Mutations in a minibinder against a CdiI immunity protein domain

Target, a CdiI immunity protein domain-containing protein from Micromonosporaceae (possibly one domain of it): MRDTGRWRDCEPDALLARWSGFVESCIRGYKGDAEDYFNDLTARDGLERAMRESALAHFPELDDLRRAVLEIDEEFRRILRTDAFPRAPMDEWWNRGIVSYAGARLVEELSQTYGINIDLV

Starting binder, 64 residues: MSGPPTPEDRHLLALLDRMRRREPAVGADFSATFERHYAGASPERRREIVRGFIFLVQFYESRR

The site is a largely nonpolar patch formed by target Pro12, Leu15, Leu16, Ala50, Ala55, Leu56, Phe59, Leu62 and Leu65, alongside the acidic Glu53, Glu61 and Asp64. The binder covers it mainly with helix 3, helped by helix 2. Both chains happen to have a Leu56 and a Phe59.

Each mutant is built on and compared with the reference, meaning the best design so far. All structures and outcomes here are computed predictions, not laboratory measurements.

The P7V mutant is thought to be about as able to bind the target as the starting design. Binder Pro7, in helix 1, has no consistent partner, and valine only grazes target Arg2, so the interface hardly changes. The mutation is not kept.

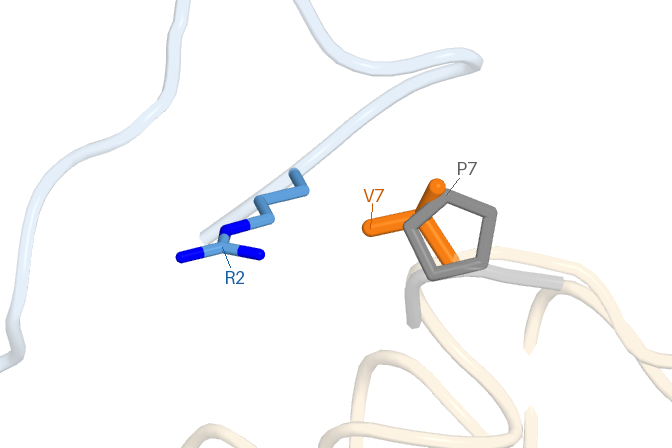
P7V beside target Arg2, with the old side chain gray, the new one orange and target residues blue. Only one of the repeated predictions is pictured each time, with dashes for its possible hydrogen bonds; the text counts only contacts that most of the models share.

F59K is likely a large setback. Binder Phe59, in helix 3, rests against target Pro12, Leu16, Asp64 and Leu65, whereas the lysine mutant cannot be placed reliably. Lysine could in principle pair with that aspartate, but the mostly nonpolar surroundings probably need the ring.

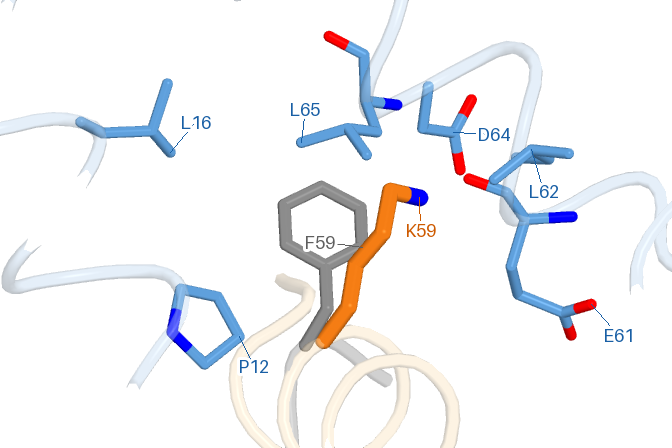
F59K laid onto the reference pose, with target Pro12, Leu16, Asp64 and Leu65.

Here G52Y sharply lowers predicted binding. Binder Gly52, in helix 3, just brushes target Leu56. Tyrosine reaches target Trp7, Ala50, Glu53 and Leu56, but the binder shifts, losing its Arg45 hydrogen bond to target Ser54 and its Ile49 packing against target Ala55. The ring seems too bulky for so close an approach.

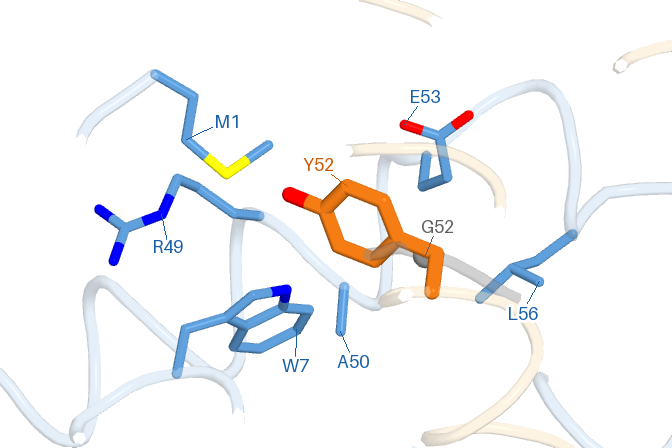
G52Y with target Trp7, Ala50, Glu53 and Leu56.

The computed verdict on E8V/E48V is much worse binding. Binder Glu8 in helix 1 forms a salt bridge with target Arg6, while binder Glu48 in helix 3 sits near the like charge of target Glu53. With two valines, no dependable binding position emerges. Any relief of repulsion is apparently outweighed, though neither mutation can be blamed alone.

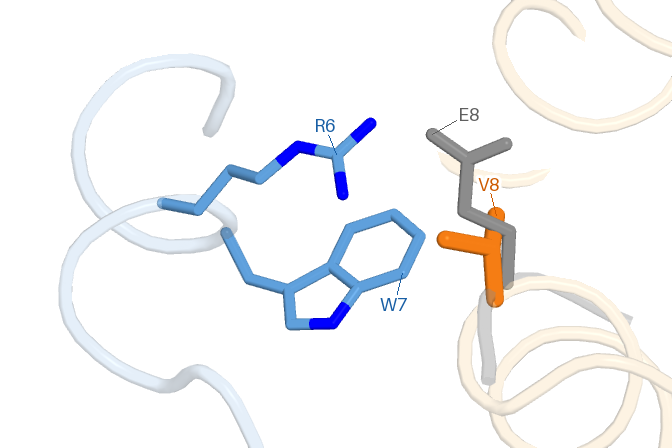
E8V laid onto the reference pose, with target Arg6 and Trp7.

Should the binder carry D29R, its affinity is expected to rise. In helix 2, binder Asp29 hydrogen-bonds to target His58; arginine instead forms a salt bridge with target Glu61. Binder Phe59 also picks up target Leu62, and binder Arg63 pairs with target Asp13, while some packing against target His58 and Ala55 is lost. A long, positive side chain plausibly suits this acidic edge. This mutant becomes the reference.

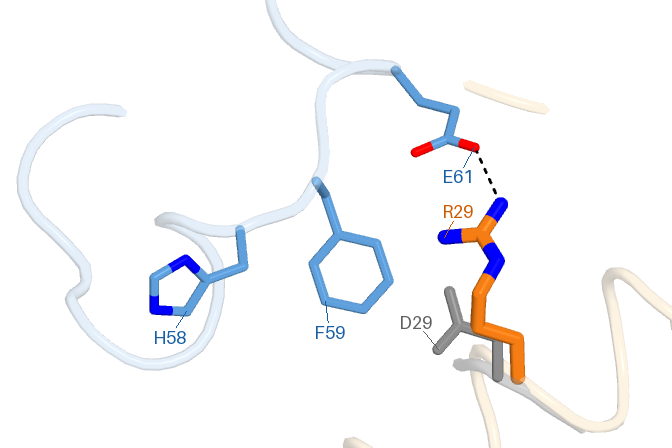
D29R with target His58, Phe59 and Glu61.

L56I is modelled as strongly unfavorable. Binder Leu56, in helix 3, nestles against target Leu56, Phe59 and Leu62. Isoleucine keeps these partners and adds target Glu61, though binder Phe59 loses target Leu62. The contacts hardly explain so large a drop; branching next to the backbone may fit this helical position poorly.

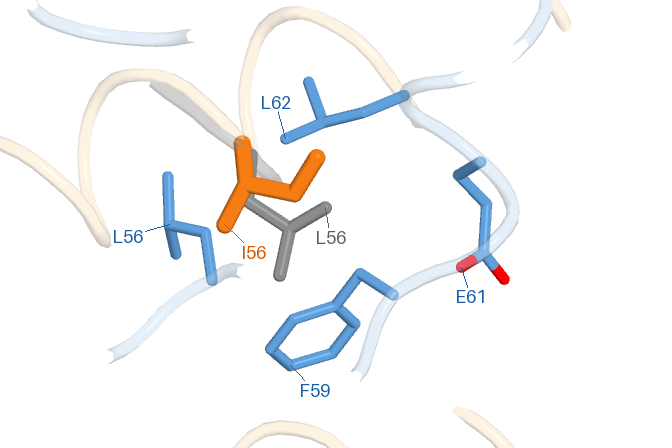
L56I with target Leu56, Phe59, Glu61 and Leu62.

R51D is predicted to leave the binder about as able to bind as before. Binder Arg51, in helix 3, has no lasting contact in the reference. Aspartate makes a salt bridge with target Arg6 and lies against target Trp7 and Arg8. Such peripheral charge pairs may earn little more than the cost of shedding water. The reference keeps arginine.

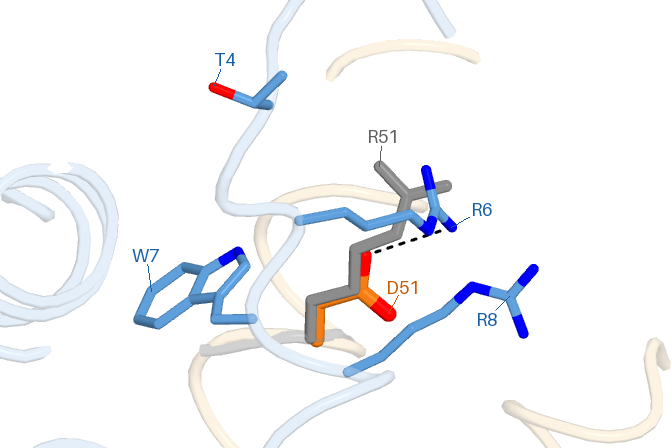
R51D with target Thr4, Arg6, Trp7 and Arg8.

L56Y is likely a major setback. Tyrosine retains the leucine's contacts with target Leu56 and Leu62, trades target Phe59 for Met51 and Leu65, and hydrogen-bonds to the backbone of that methionine. Meanwhile binder Arg45 loses target Ser54 and binder Phe59 loses target Leu62. Making room for the larger, more polar side chain appears to disturb the rest of helix 3.

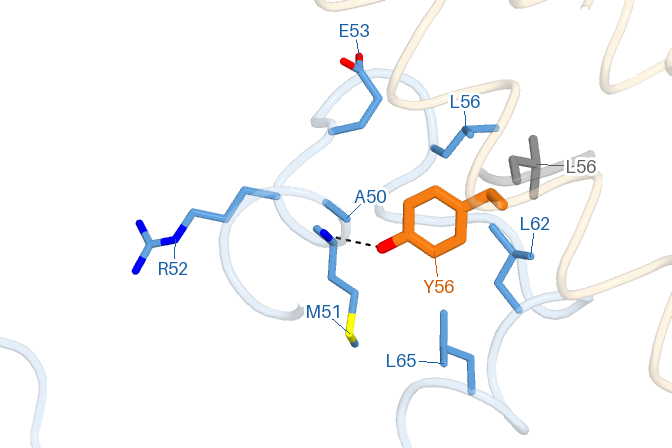
L56Y with target Met51, Leu56, Leu62 and Leu65.

Here F59R/R63V greatly lowers modelled binding. In the reference, binder Phe59 meets target Pro12, Leu62, Asp64 and Leu65, and binder Arg63, a turn further along helix 3, pairs with target Asp13. The mutant docks elsewhere, its Arg59 against target Phe38, Phe85, Met90 and Asn95, with hydrogen bonds to the last, and its Val63 against target Phe85 and Tyr114. Losing the ring is a plausible cause, given F59K, but the salt bridge goes too.

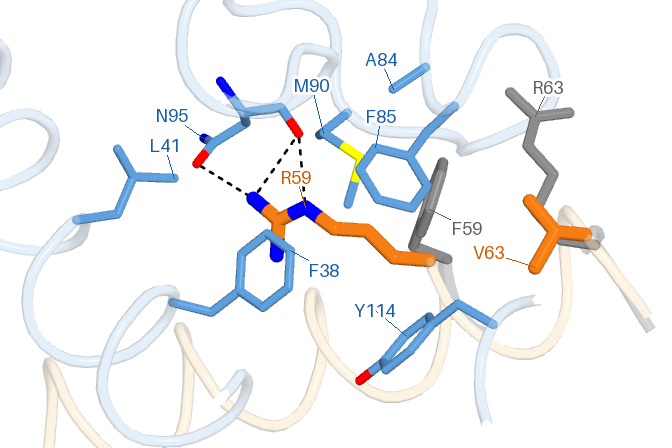
F59R/R63V, the reference binder laid onto the new pose, with target Phe38, Phe85, Met90, Asn95 and Tyr114.

For R45D, the predicted verdict is far weaker binding. Binder Arg45, early in helix 3, forms a salt bridge with target Glu53 and a hydrogen bond to target Ser54. With aspartate, the binder's placement becomes uncertain. A short, negative side chain would presumably lose that reach and repel the glutamate.

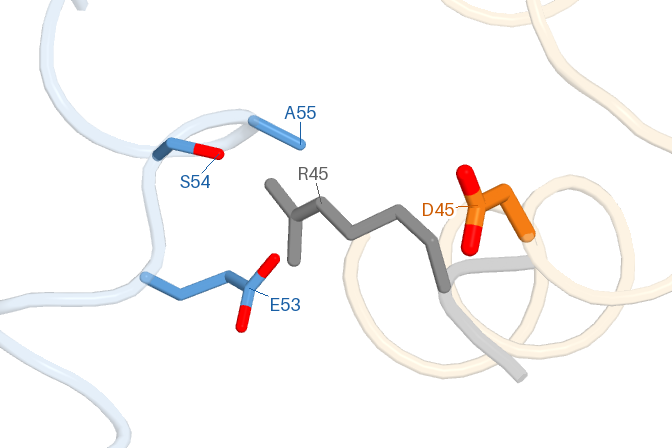
R45D with target Glu53, Ser54 and Ala55.

Should the binder carry E8M, its affinity is expected to hold roughly steady. In the current reference, binder Glu8 leans on target Trp7, and methionine does the same. The charge therefore seems dispensable in this background, but the mutation is not carried forward.

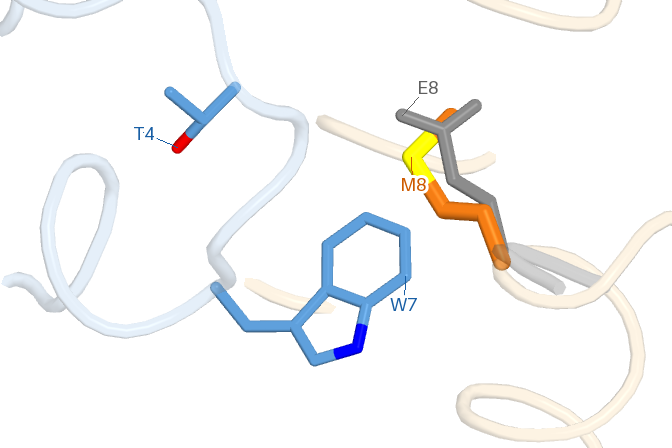
E8M with target Thr4 and Trp7.

F53W is computed to be highly unfavorable. Binder Phe53, in helix 3, sits against target Leu56 and Phe59, and the tryptophan mutant yields no trustworthy arrangement of the complex. Both residues are aromatic, so the larger indole probably exceeds the available space.

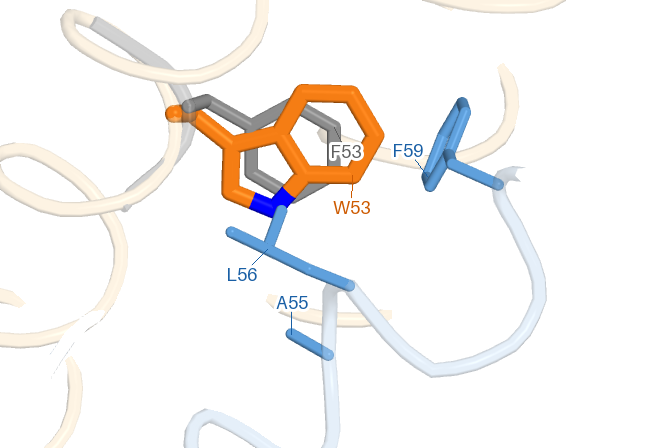
F53W laid onto the reference pose, with target Ala55, Leu56 and Phe59.

The R45Y/L56Y mutant is predicted to be far less able to bind. It removes both the arginine that engages target Glu53 and Ser54 and the leucine that fits against target Leu56, Phe59 and Leu62, and it has no convincing docked position. Since L56Y is very damaging alone, this says little about tyrosine at binder position 45.

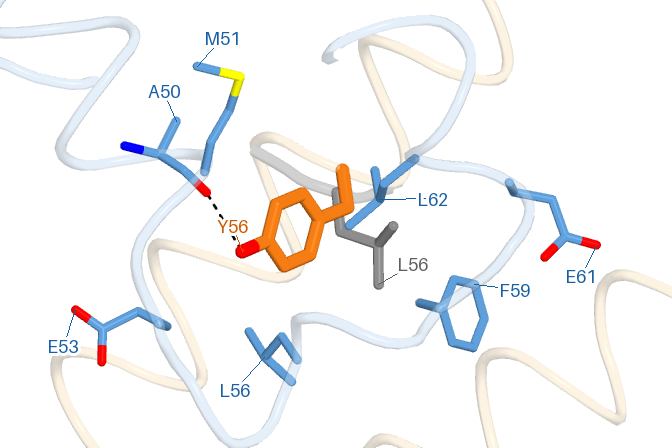
L56Y from the double mutant, with target Leu56, Phe59, Glu61 and Leu62.

S42T/G52A is likely an improvement. Binder position 42 lies in a loop and makes no regular target contact as serine or threonine. At binder position 52, where glycine only skims target Leu56, alanine packs against target Glu53 and Leu56. A methyl group may fill a gap too small for tyrosine and also steady the helix, although neither mutation is tested alone. Both join D29R in the reference.

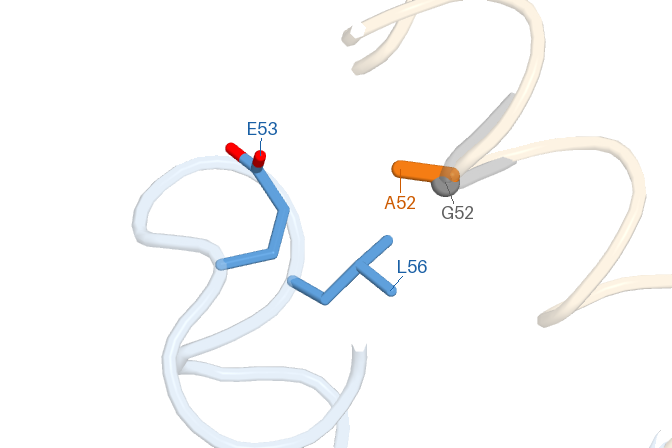
G52A with target Glu53 and Leu56.

Here H11Y/F30I lowers predicted binding. Binder position 11, in helix 1, has no persistent contact with either side chain. In helix 2, binder Phe30 spans target Phe59 and Glu61, while isoleucine reaches only the former. Binder Ile54 gains target Trp7, apparently without compensating. The reduced coverage may explain the loss, but the two mutations are not separated, and neither is kept.

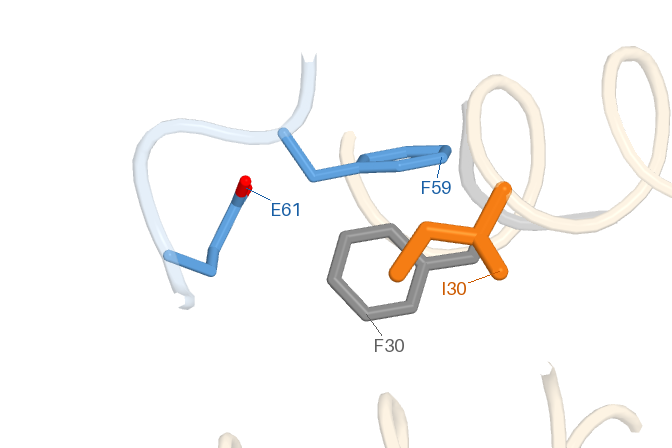
F30I with target Phe59 and Glu61.

The modelled verdict on F53I is much poorer binding. Isoleucine keeps target Leu56 but loses target Phe59, and the binder shifts. New contacts form, including binder Phe55 with target Leu47, but binder Ala52 leaves target Leu56, and binder Gln58 and Phe59 leave target Pro12. Together with F53W, this suggests that the position needs phenylalanine's particular size and flat shape.

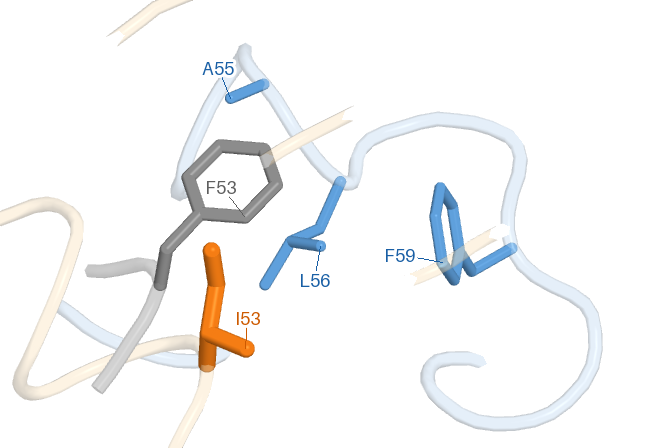
F53I with target Ala55, Leu56 and Phe59.

Should the binder carry F55V, its affinity is predicted to rise. Binder Phe55, in helix 3, contacts target Pro12, Ala50 and Leu65; valine sits against target Leu15 and Ala50 as the binder shifts. Binder His11 now meets target Pro12, binder Arg18 forms a salt bridge with target Glu11, and binder Ile49 regains target Ala55. In exchange, binder Arg45 loses target Ser54, and binder Gln58 and Phe59 stop packing against target Pro12. The smaller side chain may let the binder settle so that helix 1 takes part. This mutation is kept.

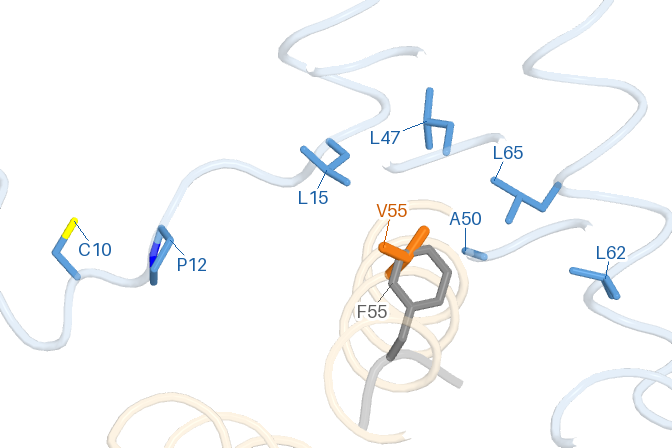
F55V with target Pro12, Leu15, Ala50 and Leu65.

The best design overall is D29R/S42T/G52A/F55V, which has a confidently modelled interface and is predicted to bind far better than the start: MSGPPTPEDRHLLALLDRMRRREPAVGARFSATFERHYAGATPERRREIVRAFIVLVQFYESRR

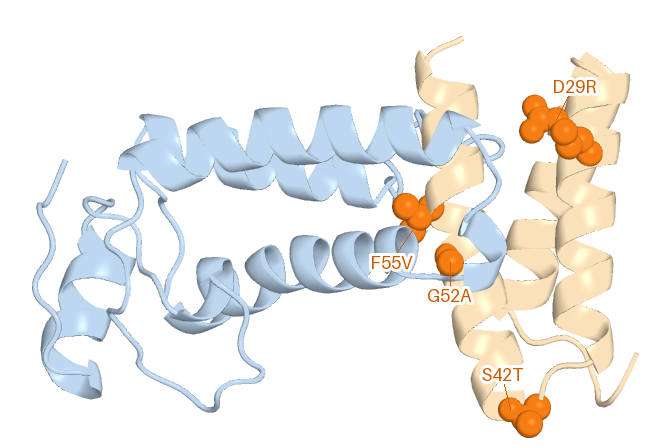
The whole final complex, target pale blue and binder pale orange, with side chains that differ from the start as orange spheres.

Against this target, the predictions favor a closely fitted nonpolar face on binder helix 3. Binder Phe53 and Leu56 cover target Leu56 and Phe59, with the leucine also reaching target Glu61, Leu62 and Leu65, while binder Phe59 lies against target Leu16, Asp64, Leu65 and Ala68. Near target Ala50, small side chains are preferred: valine at binder position 55 and probably alanine at 52. Phenylalanine at binder position 30 also seems worth keeping.

Around that core, they favor positive charge facing the target's glutamates, with binder Arg29 at target Glu61 and binder Arg45 at target Glu53. Binder positions 7, 8 and 51 tolerate the single mutations tried, without gain. The changes to avoid in the binder are tyrosine at 52 or 56, isoleucine at 53 or 56, tryptophan at 53, a positive charge at 59, a negative charge at 45, and paired valines at 8 and 48. Throughout, fit appears to matter more than added bulk or extra contacts.